The starting design was an 88-residue minibinder set against a radical SAM protein, with two of its helices and the loop between them resting on a mostly helical patch near the target's C-terminus.

Target sequence: MIKQQRLGLSKETKLNKEYSYGSYNKFNNYEQWIRLTEGCPHNCPYCYEPTEYRIFGIPDIVRTKVKIMDMNLLSKQESLEIIEELGKKRVNNKTVNYELICGLDYRYLNRENSIALKRSRFRNIRLAWDWYFKDQYKIKDSIDLLIKAGYKSKDIMVFMICNWKINYSENIKKLDLCKVWNVKVSDCYFDGQVSPNVNPIHWTIEEIKKFRKKVRKHNQLVNFRIDPEIK

Starting binder: NSSVDYSKYYKNGGNLSDEDLEELVRQMAKLIGEHFDPELDDEDIEEILKEVAEQFGISLLDFYKALLKYFEENGVDNKAYRFIKKEL

Predicted structure:
């Protein structure tokens, strides 16, 4: 579900500029799913998100748990205003909690919007680390911004693309840093198809199985770890 | 997110009373009983429980005994329970 949204078809060419997902607003008895913006300025070969951005406006919020499907909300100039307006929403006098299920782009995270995310009750923060190990300092800076804004390290999850041209040994080094930072990891497998079963494309099947096991063990330890202070 | 809030058990100076430690271990046992990944194997379970026991500053054996007591009292039957039962 969430992991697969960031891993589209294996075609490496630019998606059609005219393509648009459009607005989205669905809810059940428990939660609501919305799309407020679309588009991402990055043209990653594994991603279906169009590069031209659109702003759809905030629909009526009718549930206290809201999942936001936007692929790169923070990249929009309007994002801070949108986050702050969402923070004002109430449903039957109860506050609303938000979750950006496709994560944050660290390149747009700053002091002001990290505070706004926390104040507006954006929970279970996901941070994209789909790039190389050398970008570790940028990821750490983003984690530090979120912690300074009031998040705990165990409330942060780092997305990693797996079964991709970034090889297994490099992703192991990234996982080891996430252990030091005491943040969770979401292993997102590129498989060239929309499927729950992962086909080995760039990694061997053994590497895929091993990494998945290591991530599950790591996330279990983060859940059980005593975490009284910032890492 | 399934986690235990340990902040109320940690104070400046870092020492836990025996009563606070017992309550913290009880809360950890509850978390392990409710949220243990069924895909982990025995080697992973042992490593995880060893690291958790080390965090509390108690022996692995004492931690196993405390967990087993909680699990039996509360009807927990997951992979962690079954692993500990075999080890004791």

All structures and outcomes here were computed, with binding predicted from modelled interfaces rather than measured.

The binder's M28, L31, I32, F36, I48 and V52 gathered around the target's F224. Its acidic D37, E39, D41, D44, E47 and E51 faced the target's basic R212, K213, R216, K217 and R225. Binder backbone at H35 and D37 hydrogen-bonded to target Q220, while the binder's Y6, Q55 and F56 lay against target I226.

The first design was Y6L+M28P+D37E. Y6 had rested on the target's R225 and I226, M28 had touched F224, and D37 had a salt bridge to R216 besides its backbone bond to Q220. Think of the combination as a predicted downgrade to binding. No reliable binding pose emerged. Proline inside the first helix is a natural suspect, since it breaks helical hydrogen bonding, but the mutations were not tested separately.

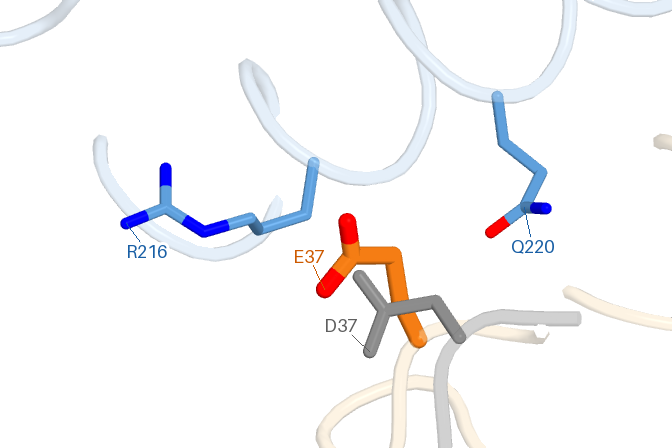
D37E beside the target's R216 and Q220, with the old side chain in gray, the new one in orange and target residues in blue. The close-ups each come from a single predicted structure, whose polar contacts are dashed; a bond that most other predictions lack is treated as absent in the text.

Y6F+D37L+I48W changed two of the same positions, plus I48, which sat against the target's K217, Q220, L221 and F224. This variant was predicted to bind far worse, and could not be placed with confidence. Tryptophan may have been too bulky for that enclosed spot, and leucine could not replace D37's salt bridge.

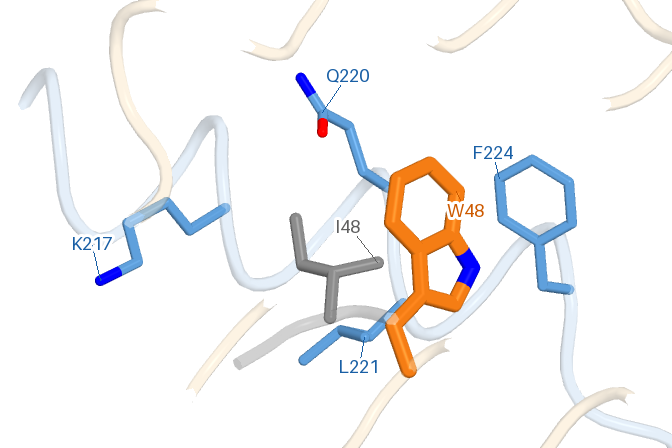
I48W with the target's K217, Q220, L221 and F224.

E22K reversed a charge in the binder's first helix, at a position with no lasting contact with the target. The predicted binding call was a gain. The lysine made no steady contact either, so the interface does not explain the result. E22K was carried forward.

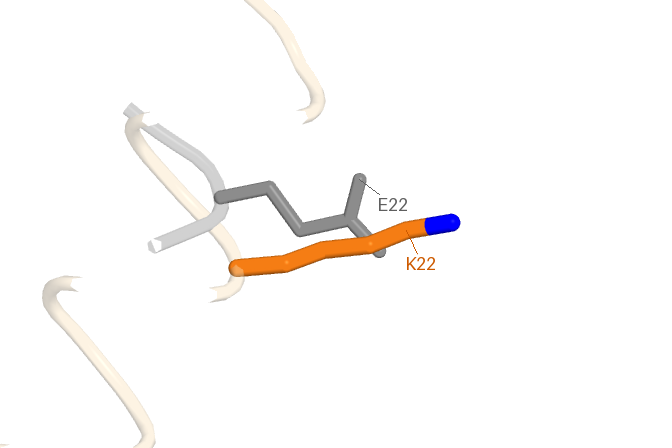
E22K, with no target residue near enough to draw.

Next came S2D+L31Q+E39L. S2 had grazed the target's N223, L31 had leaned on F224, and E39 had formed salt bridges with R212 and R216. Versus the best design so far, it was predicted to bind about equally well. D2 brushed R123, Q31 touched N223 and F224, and L39 lay against both arginines. The binder's N-terminus picked up the target's K154 and D155, while Y6 left I226 and both F36 and I48 left F224. These changes may have cancelled out, and the mutations were not kept.

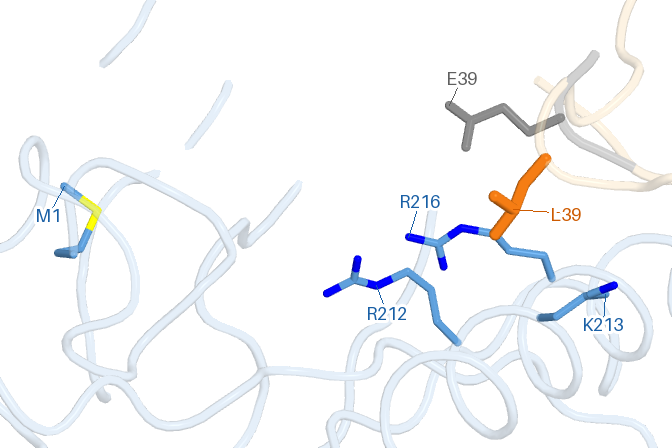
E39L with the target's M1, R212, K213 and R216.

L40W enlarged a loop leucine that nestled against the target's R216, K217 and Q220. Should the binder carry it, affinity was expected to fall sharply. The model found no convincing pose. Long polar side chains have greasy stems that a leucine can lie against, and the space among these was probably too tight for tryptophan.

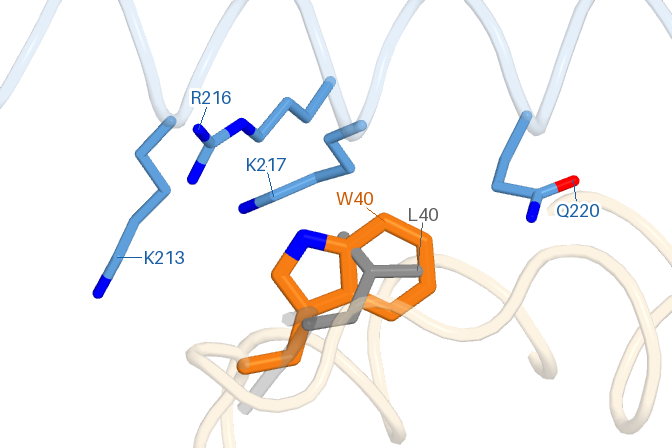
L40W among the target's K213, R216, K217 and Q220.

F36K put a lysine in place of the ring that contacted the target's Q220 and F224. Predicted affinity was greatly reduced, with no dependable pose. The mutation likely stripped hydrophobic cover from F224, and it also added positive charge beside an already basic surface.

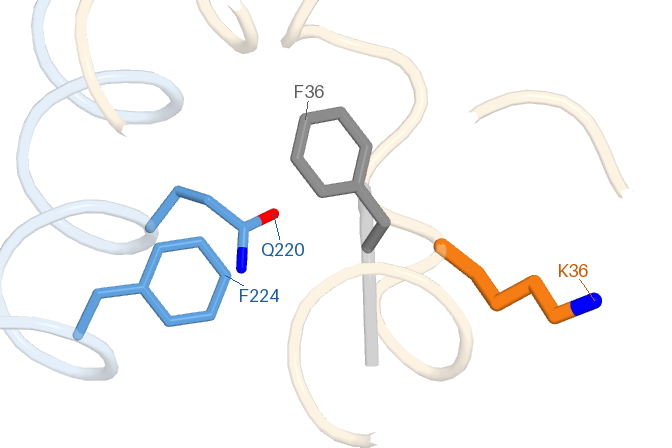
F36K laid onto the earlier design's pose, with the target's Q220 and F224.

Q55F replaced a glutamine in the second helix that hydrogen-bonded to the target backbone at F224 and I226 and lay against R225 and I226. Think of it as a large downgrade in predicted binding. The binder no longer settled into a clear position. Phenylalanine might seem suited to such greasy neighbours, but it cannot hydrogen-bond to exposed backbone as an amide does, which probably mattered more.

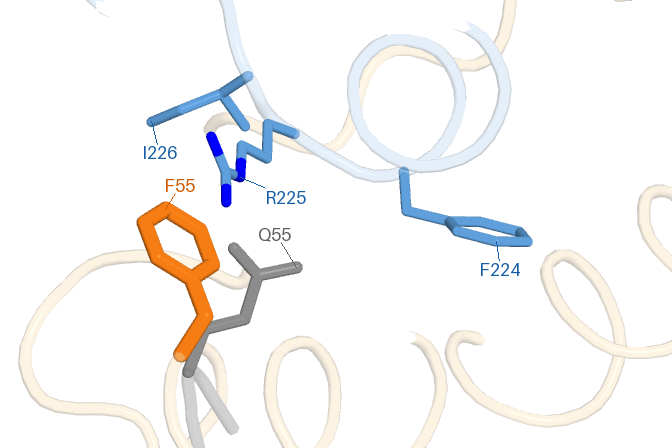
Q55F with the target's F224, R225 and I226.

Y6F+F36W+E47I followed. In the best design so far, Y6 hydrogen-bonded to the target's F224 backbone and touched R225 and I226, F36 met Q220 and F224, and E47 paired with K217. The variant probably bound worse, according to the model. F6 touched only F224, W36 only Q220, and I47 hardly reached K217. The N-terminus again found K154 and D155, while I48 came off F224. Losing the tyrosine hydroxyl, the salt bridge or the fit around F224 could each have contributed.

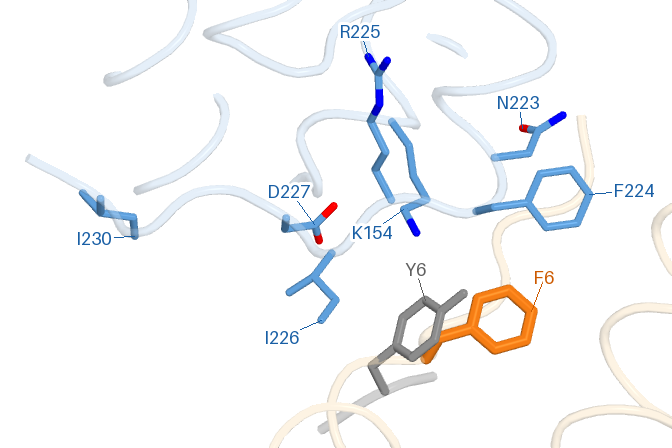
Y6F with the target's K154, N223, F224, R225, I226, D227 and I230.

S2D+E39D+E43D introduced aspartates at S2, which skimmed the target's N223, at E39, which paired with R212 and R216, and at E43, which had no steady partner. The computed binding call was a heavy loss. There was no trustworthy pose to inspect, and the earlier contacts do not explain why such mild substitutions cost so much.

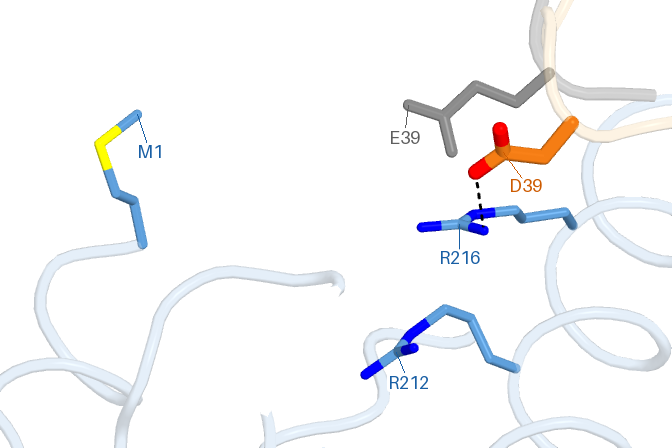
E39D near the target's M1, R212 and R216.

E39R+E47K+E51Q changed acids that paired with the target's R212 and R216, with K217, and with R225, respectively. E51 also touched L221. Versus the best design so far, this one was predicted to bind far worse, and its placement was uncertain. Turning attractive pairs into like-charge neighbours, while neutralizing another, plausibly made the two surfaces repel.

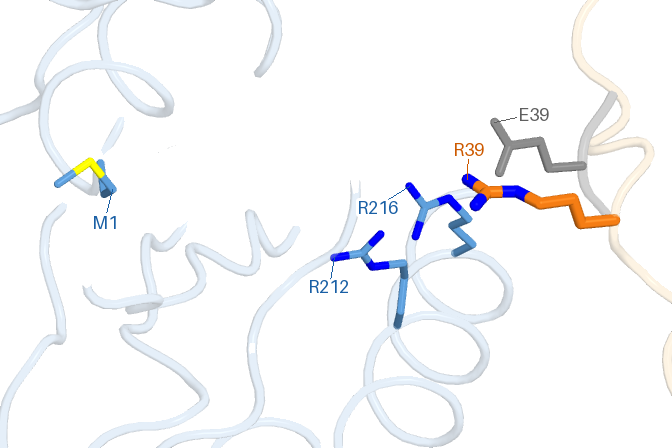
E39R near the target's M1, R212 and R216.

I48L swapped in an isomer at the position cradled by the target's K217, Q220, L221 and F224. With it, the binder's affinity was expected to drop steeply. No well-defined complex formed in the model. Leucine matches isoleucine in size and greasiness but branches farther from the backbone, so this spot seems to depend on exact shape. That would also fit the earlier design containing I48W.

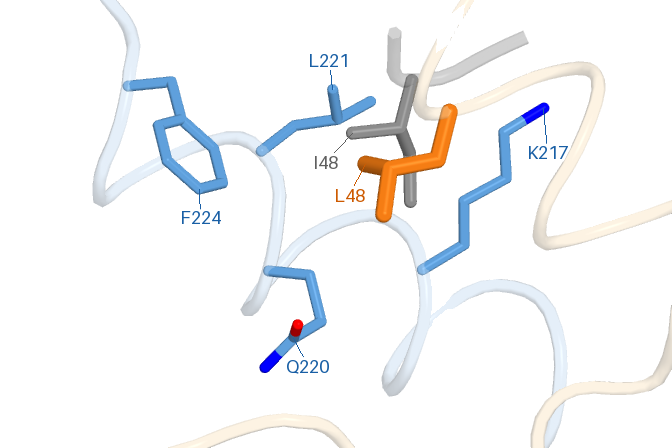
I48L against the target's K217, Q220, L221 and F224.

In H35N+I45V+E47D, the old histidine had bonded through its backbone to the target's Q220, I45 had no regular contact, and E47 had paired with K217. Predicted affinity improved. N35 kept the backbone bond, D47 kept the salt bridge and packing with K217, and V45 stayed off the target. Meanwhile, E39 lost its salt bridge to R212. The contacts offer no clear reason for the gain, and no single mutation can take credit. All three joined E22K.

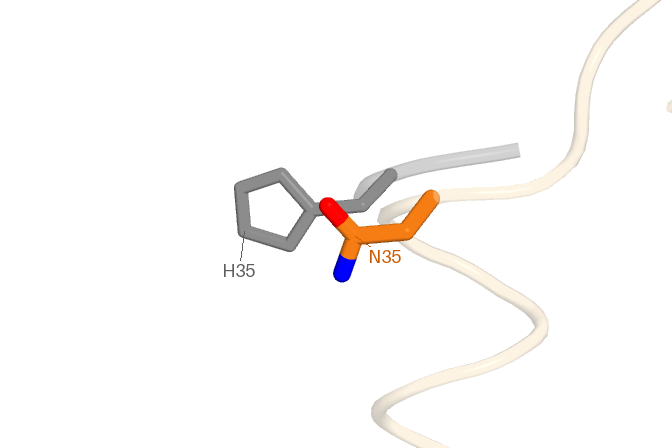
H35N, with no target residue within drawing range.

S7K lengthened a residue near the binder's N-terminus that only just reached the target's I230. Think of it as a predicted upgrade to binding. K7 lay against I230, and neighbouring Y6 regained its hydrogen bond to the F224 backbone and its contact with R225. The lysine's hydrocarbon stem may have helped steady this end of the binder. It was kept.

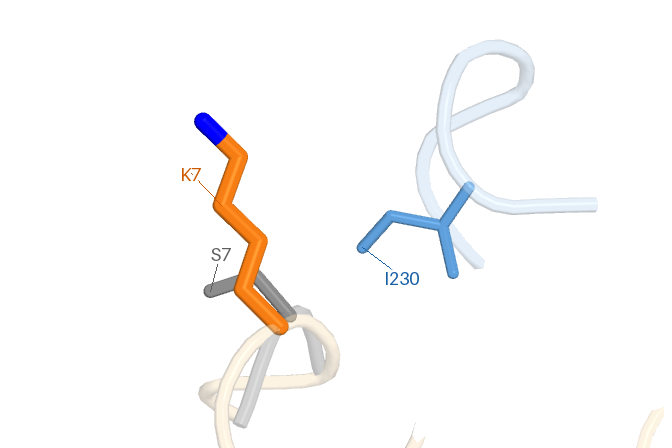
S7K beside the target's I230.

E39L then came alone, at a point when E39 rested on the target's R216 without a salt bridge. The variant was predicted to bind better. L39 also rested on R216, and leucine may suit the arginine's stem better than an unpaired acid does. In its earlier appearance, the accompanying mutations or the salt bridges E39 then held could have hidden any benefit. This time it was carried forward.

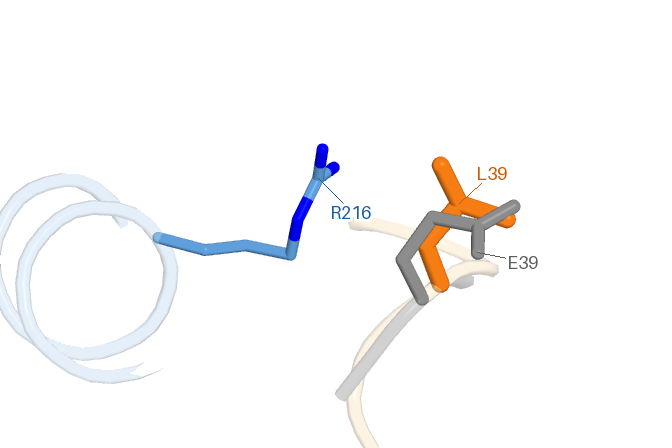
E39L beside the target's R216.

L40E placed an acid where leucine met the target's R216, K217 and Q220. The modelled binding call was a large loss. E40 still touched R216 and hydrogen-bonded to Q220, but it left K217 and formed no salt bridge. Elsewhere, D37 and D41 gained some packing, Y10 moved from I226 to I230, and Y6 let go of F224 and R225. Taken with L40W, this suggests that the position needs a medium-sized hydrophobic side chain, despite the nearby positive charges.

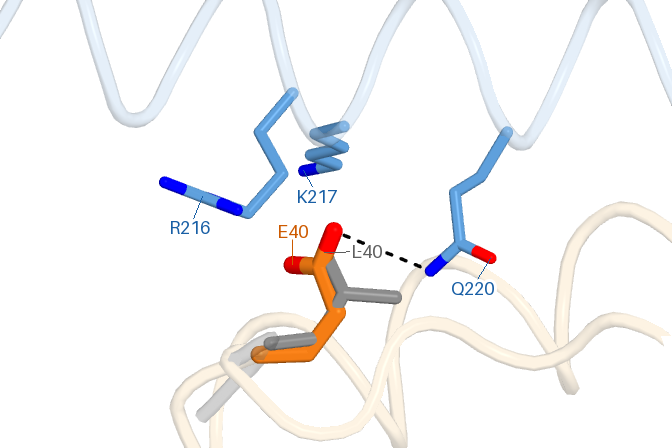
L40E with the target's R216, K217 and Q220.

Y6D+M28V+D44Q altered the tyrosine that met the target's F224, R225 and I226, the methionine on F224, and an aspartate bridging K213 and K217. Versus the best design so far, predicted binding was far weaker. The binder shifted: D6 had no steady contact, V28 touched I226 instead, and Q44 lay on K213, hydrogen-bonding to its backbone. D37 gained packing on Q220, but F36 left that residue, Y10 left I226, and E51 lost its salt bridge to R225. Weakening several anchors at once probably let the binder slide.

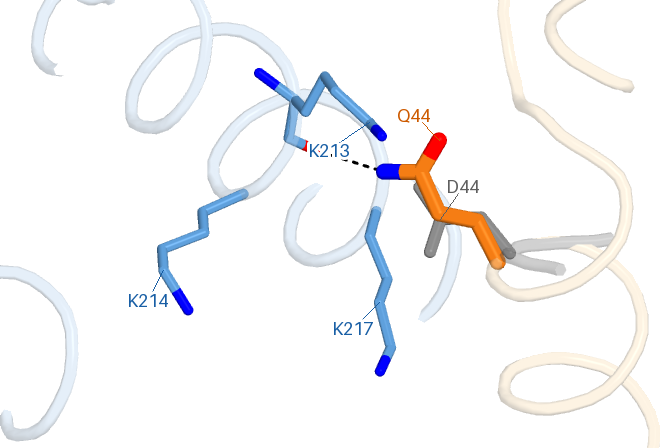
D44Q with the target's K213, K214 and K217.

N35L changed the loop residue whose backbone bonded to the target's Q220. Should the binder carry it, affinity was expected to fall a long way. L35 kept that bond and even reached F224, but F36 lost Q220 and Y6 lost F224 and R225. The added hydrophobic contact may have come at the cost of displacing better-placed neighbours.

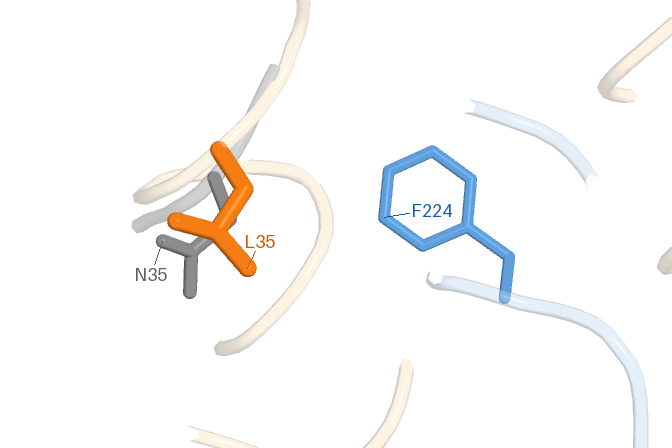
N35L beside the target's F224.

The best design overall carried S7K+E22K+H35N+E39L+I45V+E47D. It was predicted to bind far better than the starting design, with a confidently modelled interface.

Final binder: NSSVDYKKYYKNGGNLSDEDLKELVRQMAKLIGENFDPLLDDEDVEDILKEVAEQFGISLLDFYKALLKYFEENGVDNKAYRFIKKEL

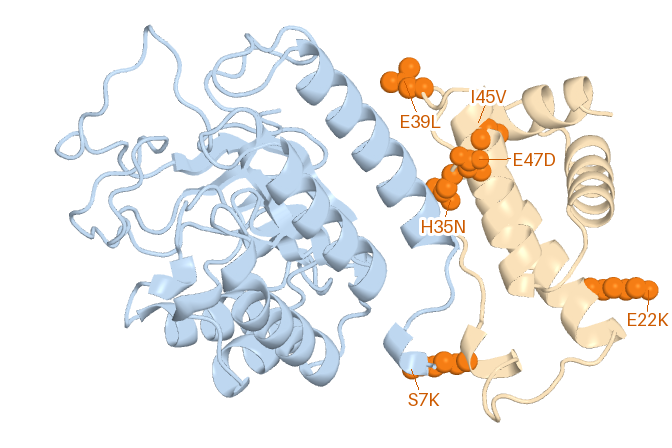
The final complex, with the target in pale blue, the binder in pale orange and side chains that differ from the start as orange spheres.

For this target, the predictions favor a closely fitted hydrophobic cluster around its F224, supplied by the binder's M28, L31, I32, F36, I48 and V52. Position 48 did best as isoleucine, 36 as phenylalanine, and 40 as a leucine lying along the target's R216, K217 and Q220. The target's polar groups call for partners too: the binder's Q55 and probably Y6 for the backbone around F224 and I226, and the loop backbone at 35 and 37 for Q220.

Around that core, the predictions favor binder acids at 37, 41, 44, 47 and 51, facing the target's K213, R216, K217 and R225, though these were never tested singly. At the edges, leucine at 39 and lysine at 7 each helped, apparently by packing on the target's R216 and I230. The changes to avoid are extra bulk or charge at 40, lysine at 36, reshaping 48, greasy replacements at 35 or 55, and probably positive charges opposite the target's basic stretch.